Designing a minibinder against an Nmd3 N-terminal domain-containing protein

The target is an Nmd3 N-terminal domain-containing protein from Desulfurella, possibly just one domain of it.

Target sequence: MKTNLYAQRNERLYLKNKKYKEPTVCKICGLVFIDGIWKKTEKPKGEYFEDVCPACRRIKDNYYGGILNLKSDILKSKKDEIVNLMKNKEKESENINPLRRIGKIEVVNDSEMNVYTTFEHLAVAIGKAILRAFKGDLEIKYKEDDKVARVYWIK

Starting binder: DLEEFIEKALEFMKRVAKQSPRFENYEKMFYKKAEKLRKSGSEDDYEELMDFLEMFMDDYLEYLRNQQ

Here is the predicted structure of the unmutated complex.
């Protein structure tokens, strides 16, 4: 059964290319929609519309495009280093598209954590960066119906 | 030839950036990664450069699909 936990949600609210009035400022994160894209820039000096950007909408509703699972005993000693790597990759991705964010980090136990990203691109990028830095094995799976990238790293 | 490949990728990113502000930062970021690879010669830096190029190509293909 395809569970629709948000059966009344308008799926259009989550689209990264949803057309907004210009300029619009996201009332949660302050991004500005102008020139057809969301930008991390100064708020307009004149009048502007207010709304919630697709990234903040996804985070609020737990509607994530990427799920990264990390499983390794090295998390017992390297967790902070790995989290810093993920945050640095998020910052790099913001320069390309500020909607690509880590929405939630869930520690399952001392050797396992889940990372939820607004869009699939960041989960894949983080997984590849962890593979380069710490080696191990990386697997990327896509569910055909929901466009969720499920990224598994194990060492 | 890797240098020729890098140069052509940079030129393509520059042309794509003229199509939409969505692509305005790819060229300089790719250039920085290419410089890092030139200094290190490492396989890790090569893989990072190629992963970044793949991300750019995927983004551009998505853009083109939305034009239709």
């Amino acid at each position: 059964m395809k569970t629709n936990l948000y059966a009344q949600r308008n799926e259009r609210l989550y689209l990264k290319n949803k057309k907004y009035k210009e300029p619009t400022v996201c009332k949660i994160c302050g991004l500005v929609f102008i020139d057809g894209i969301w930008k991390k820039t100064e708020k307009p000096k004149g009048e502007y519309f207010e709304d919630v950007c697709p990234a903040c909408r996804r985070i609020k509703d737990n509607y994530y495009g990427g799920i990264l699972n990390l499983k390794s005993d090295i998390l017992k000693s390297k967790k902070d280093e790995i989290v810093n790597l993920m945050k640095n990759k998020e910052k790099e991705s913001e320069n390309i598209n500020p909607l690509r964010r880590i929405g939630k980090i869930e520690v399952v136990n001392d050797s396992e954590m889940n990372v939820y990203t607004t869009f699939e691109h960041l989960a894949v990028a983080i997984g590849k960066a962890i593979l380069r830095a710490f080696k191990g094995d990386l697997e990327i799976k896509y569910k055909e119906d929901d466009k969720v990238a499920r990224v598994y790293w194990i060492k | 030839d890797l240098e020729e490949f890098i140069e052509k990728a940079l030129e393509f990113m520059k042309r794509v950036a003229k199509q939409s502000p969505r692509f305005e930062n790819y060229e300089k970021m790719f250039y920085k990664k290419a410089e890092k690879l030139r200094k290190s010669g490492s396989e890790d830096d090569y893989e990072e450069l190629m992963d970044f190029l793949e991300m750019f190509m995927d983004d551009y293909l998505e853009y083109l699909r939305n034009q239709q």

All structures and binding outcomes here come from computation, not experimental measurement.

The first candidate substitutes R to E at binder position 22, D to N at 44 and D to H at 58. Loop residue R22 grazes target I37 and I96, while in helix 3, D44 salt-bridges to target K135 and D58 has no steady partner. Our model suggests that the set enhances recognition, and it becomes the baseline. N44 hydrogen-bonds to K135, H58 brushes target E120 and H121, and binder E62 gains a hydrogen bond to H121. E22 remains peripheral. No single substitution can take the credit.

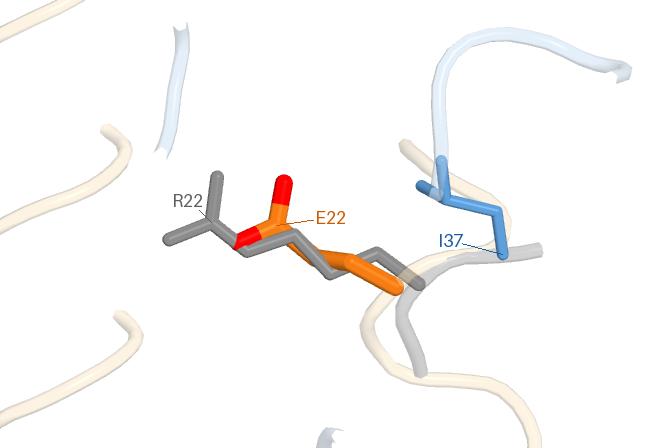
R to E at position 22 near target I37, with the old side chain gray, the new one orange and target residues blue. The close-ups each come from a single predicted structure, whose polar contacts are dashed; some don't hold up in repeat predictions, and the text doesn't count them.

Next is E to T at position 62 in helix 3. E62 salt-bridges to target K16 and hydrogen-bonds to H121, though it lies near the like-charged E120. The variant shows poorer predicted binding and is dropped. T62 has no steady contact, probably lacking the reach and charge to engage K16.

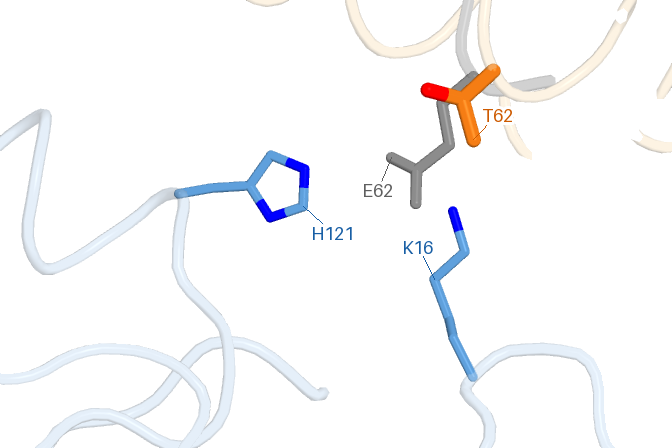
E to T at position 62, with target K16 and H121.

P to S at position 21 replaces a loop proline resting against target I37. The binder is expected to bind about as tightly, and the baseline stays. S21 only skims target D35 and I37, and binder E62 loses its bond to H121, so neither that bond nor the proline's packing seems essential.

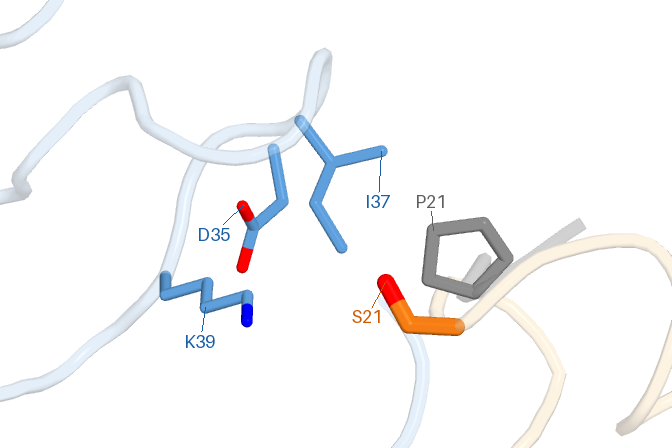
P to S at position 21, with target D35, I37 and K39.

E to P at position 22 comes with F to V at 52. E22 is at the interface's edge, while F52 in helix 3 packs against target I96. Predicted affinity declines sharply, so both are discarded. P22 settles against target I37, but V52 loses steady contact, and binder N25 and M29 lose their interactions with target N95. Valine may be too short to cover I96, though the proline could also be shifting the loop.

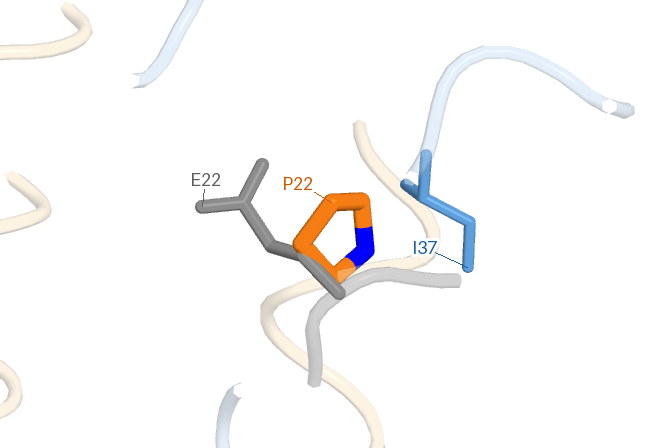
E to P at position 22, with target I37.

Another candidate combines M to P at position 29, D to N at 51 and E to D at 62. M29 in helix 2 lies against target E92, N95 and I96. D51 in helix 3 touches target K128 and pairs with R132, and E62 pairs with K16. The combination likely makes a far looser binder and is rejected. The model cannot place it reliably on the target. Proline may disrupt helix 2, but the other changes could also contribute.

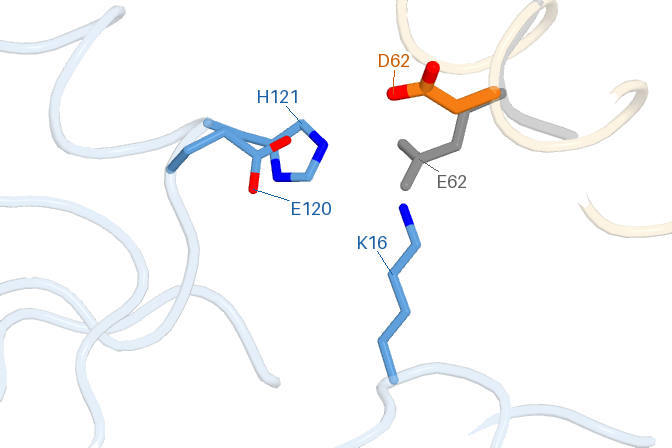
E to D at position 62, laid onto the baseline's pose, with target K16, E120 and H121.

P to I at position 21, M to I at 55 and E to D at 62 follow. The old residues touch target I37, I96 and K16 respectively, M55 doing so from helix 3. Our model suggests that this strongly hinders recognition, so the baseline stands. I21 still packs against I37, but I55 leaves I96 and only grazes target R100 and A125. D62 loses K16 yet stays near target E120, plausibly keeping the repulsion without the attraction.

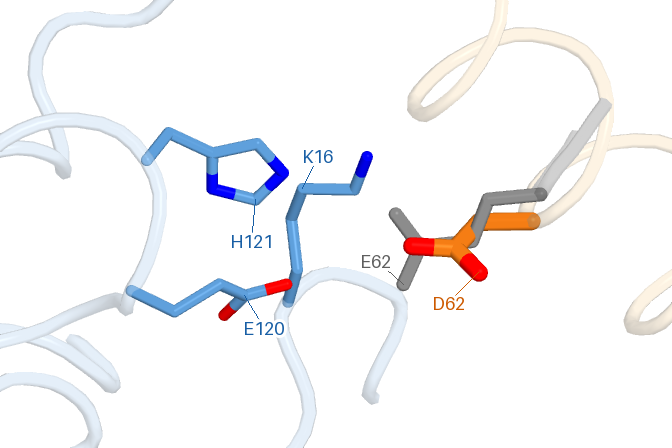
E to D at position 62, with target K16, E120 and H121.

D to Y at position 59 is paired with E to T at 62. D59 in helix 3 salt-bridges to target R100 and hydrogen-bonds to H121, while E62 engages K16 and H121. The variant shows much poorer predicted binding and is set aside. No dependable binding arrangement emerges. T62 is already unfavorable alone, and the bulky tyrosine may add crowding.

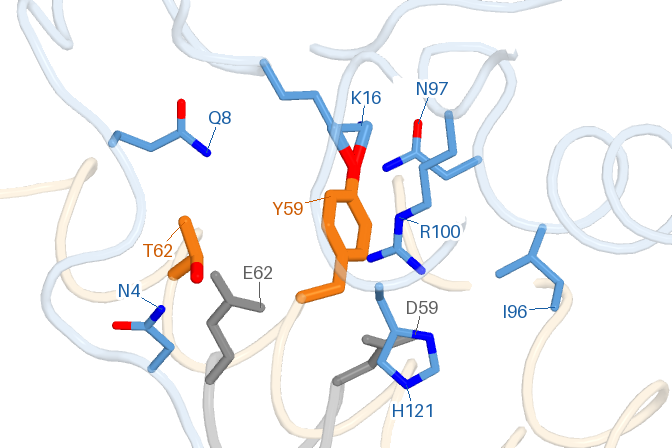
D to Y at position 59 and E to T at 62, with target residues including K16, R100 and H121.

M to D at position 55 replaces the methionine lying against target I96. With it, the binder is expected to bind more tightly, making this the baseline. D55 salt-bridges to target R100 and packs against H121. Binder Y26 gains a hydrogen bond to R100 and H58 gains one to target E120, although E62 loses its bond to H121. Pairing with the arginine appears to be worth more here than hydrophobic packing.

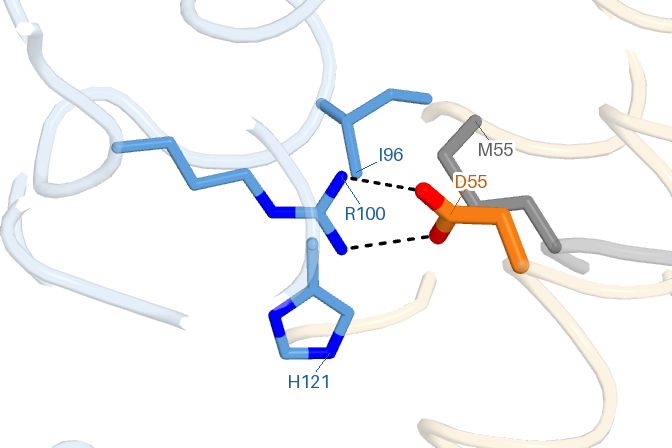
M to D at position 55, with target I96, R100 and H121.

Helix 3 then receives E to G at position 47, E to Y at 54 and E to Y at 62. E47 brushes target R132, while E54 and E62 salt-bridge to target K128 and K16. Predicted affinity declines, and none is kept. G47 stays marginal, Y54 skims target V124, K128 and Y142, and Y62 leans on K16. The rings probably cannot compensate for the lost charge pairs, and glycine may weaken the helix.

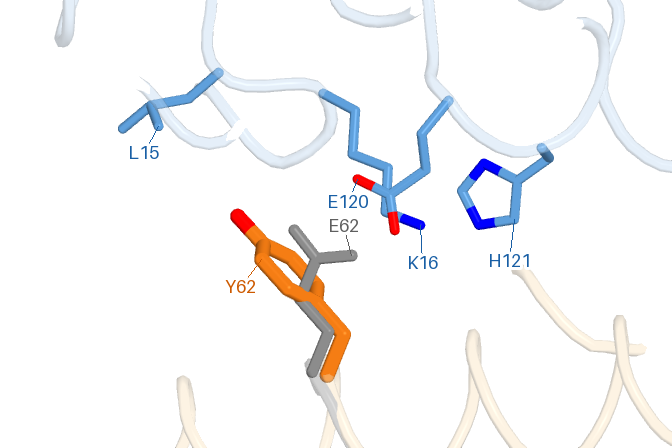
E to Y at position 62, with target L15, K16, E120 and H121.

P to Q at position 21 accompanies D to S at 59. P21 rests on target I37, and D59 now salt-bridges to target K16 and R100 and hydrogen-bonds to H121. The pair likely makes a tighter binder and becomes the baseline. Q21 hydrogen-bonds to target K39, S59 to R100, and binder N44 regains its bond to K135. This comparison alone cannot separate the two substitutions.

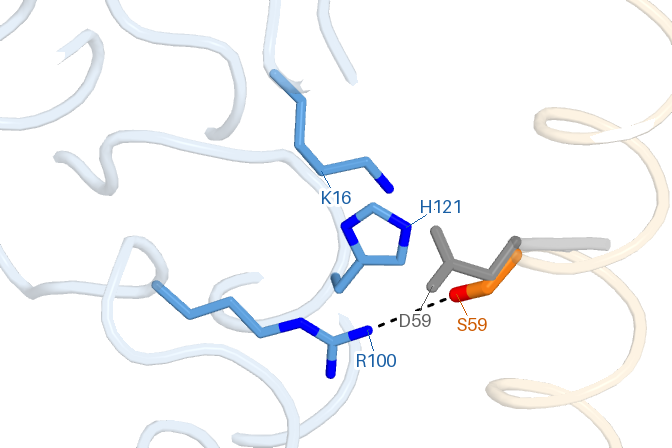
D to S at position 59, with target K16, R100 and H121.

S to D at position 59 restores the aspartate, replacing the serine bonded to target R100 while keeping Q21. Our model suggests that this hinders recognition, so serine stays. D59 recovers its interactions with target K16, R100 and H121, while binder N44 loses its bond to K135. The local contacts do not explain the result. Perhaps an acid so near binder D55 and E62 disturbs the overall fit.

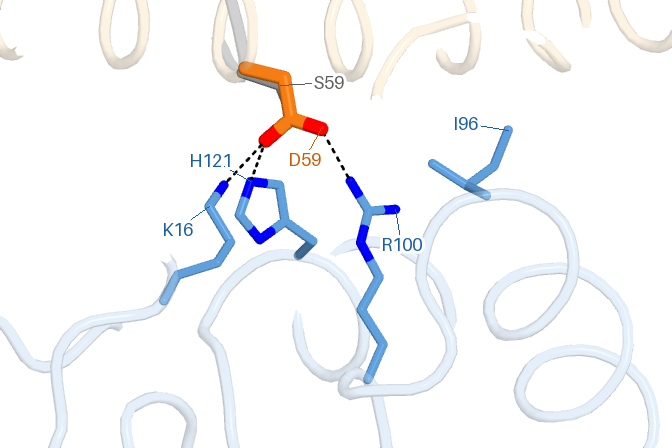
S to D at position 59, with target K16, I96, R100 and H121.

The next candidate has K to F at position 33, E to R at 47 and D to N at 55. K33 in helix 2 pairs with target E92 near K89, E47 lies against target R132, and D55 pairs with R100. The variant shows far poorer predicted binding and is dropped. F33 packs against E92, R47 against R132, and N55 hydrogen-bonds to the backbone of target H121. Binder E48 gains a salt bridge to R132, but losing those at 33 and 55 probably outweighs it.

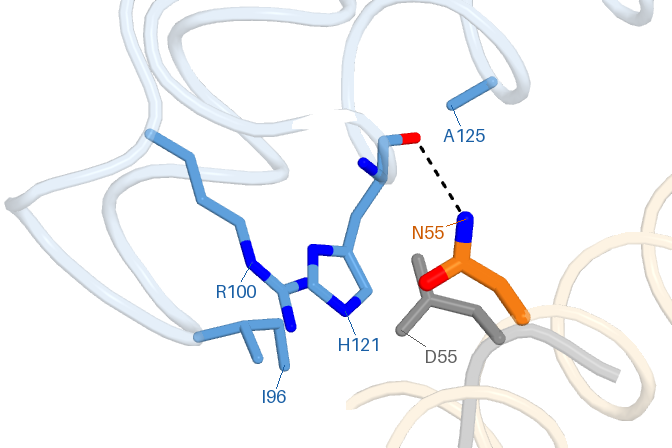
D to N at position 55, with target I96, R100, H121 and A125.

E to A at position 11 changes a helix 1 residue with no steady target contact. The binder is expected to bind about as tightly, and E11 is retained. Alanine makes no lasting contact either, consistent with a site away from the interface.

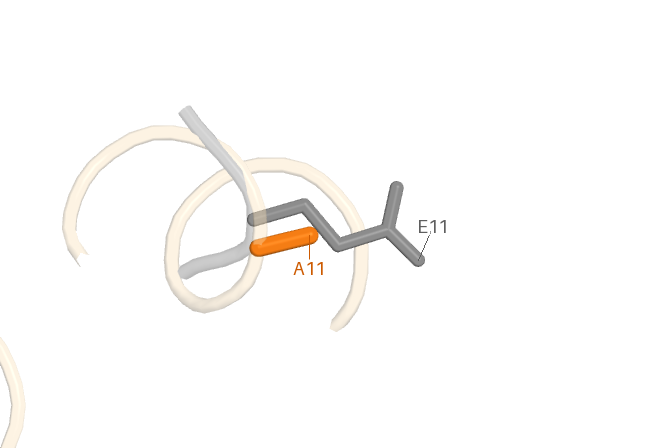
E to A at position 11, with no target residue close enough to draw.

S to T at position 42 alters a loop residue that has no stable partner on the target. Predicted affinity holds roughly steady, so the baseline stays. Threonine also finds no partner, leaving its extra methyl group little to contribute.

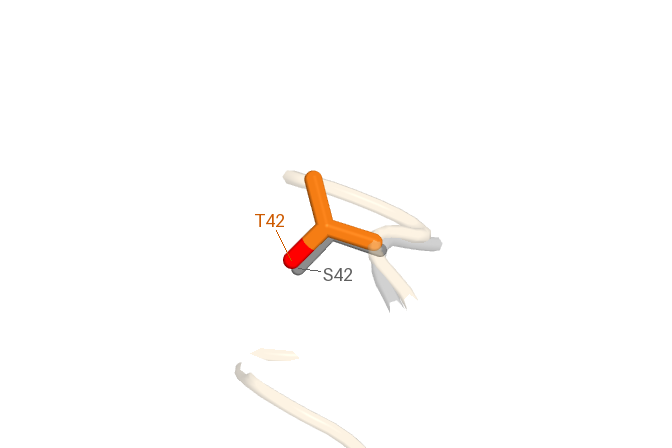
S to T at position 42, with no target residue near enough to show.

E to K at position 22, K to S at 33 and D to E at 51 come together. E22 grazes target I37 and I96, K33 pairs with E92, and D51 bridges K128 and R132. The set likely makes a much looser binder and is rejected. K22 stays peripheral, S33 loses E92, and E51 keeps its salt bridge to R132 but not K128. Binder Y26, M29 and N44 also lose contacts, suggesting a wider shift that cannot be pinned on one change.

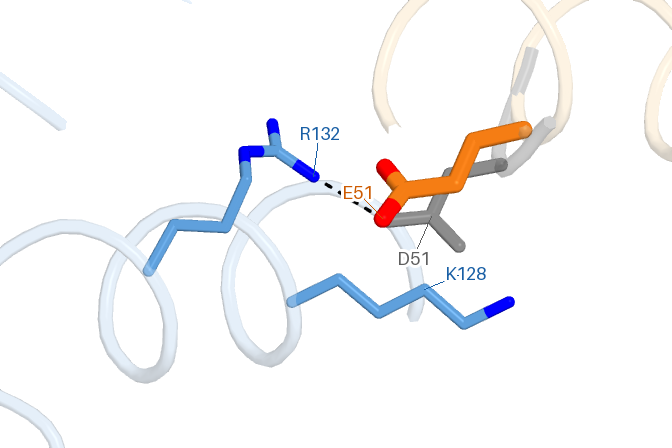
D to E at position 51, with target K128 and R132.

M to L at position 29 replaces the side chain spanning target E92, N95 and I96. Our model suggests that this hinders recognition, so methionine stays. L29 touches only N95, and binder Q21 and N44 lose their hydrogen bonds to target K39 and K135. Branched leucine probably cannot follow the surface as flexible methionine does.

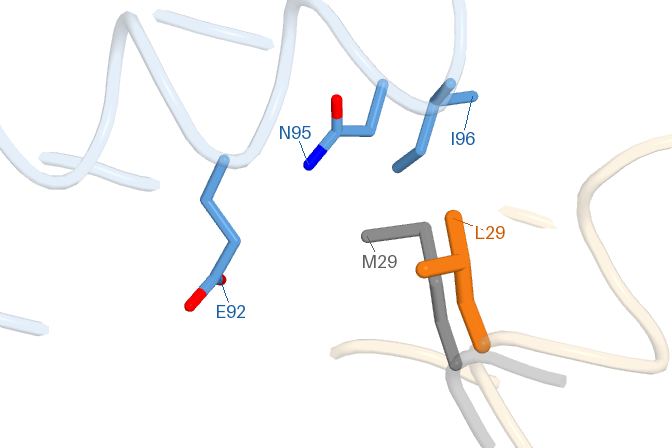
M to L at position 29, with target E92, N95 and I96.

The best design overall carries Q21, E22, N44, D55, H58 and S59. It is predicted to bind far better than the starting binder, with a confidently modelled interface.

Final binder: DLEEFIEKALEFMKRVAKQSQEFENYEKMFYKKAEKLRKSGSENDYEELMDFLEDFMHSYLEYLRNQQ

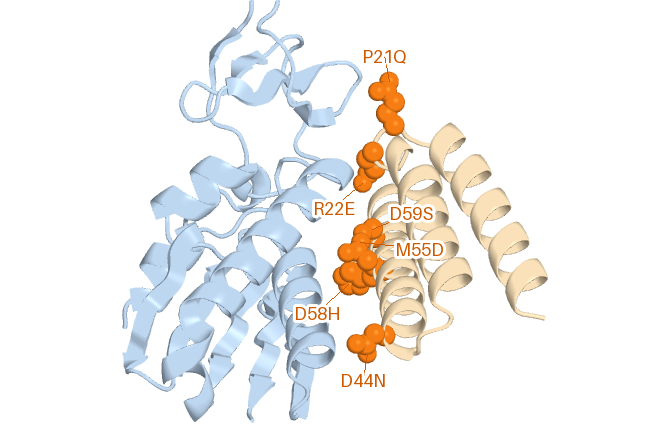
The whole final complex, with the target pale blue, the binder pale orange and side chains that differ from the start as orange spheres.

The predictions favor a binder that covers target I96 and surrounds it with well-placed charges. Binder Y26, M29 and F52 supply the cover, with methionine preferred over leucine at 29. Single substitutions support aspartate at 55 and the small, neutral serine at 59, both facing target R100, and a long acidic glutamate at 62 for target K16.

With less direct evidence, the models favor binder D51 and E54 against target K128, D51 also reaching R132, and binder K33 against target E92. Polar binder residues Q21, N25, N44 and H58 add hydrogen bonds to target K39, N95, K135 and E120 respectively, while positions 11 and 42 tolerate the changes tried. The predictions argue against shortening or neutralizing E62 and, more tentatively, against shrinking F52, putting proline in helix 2 or trading charged partners for aromatic rings. As position 59 suggests, extra salt bridges do not always improve predicted binding.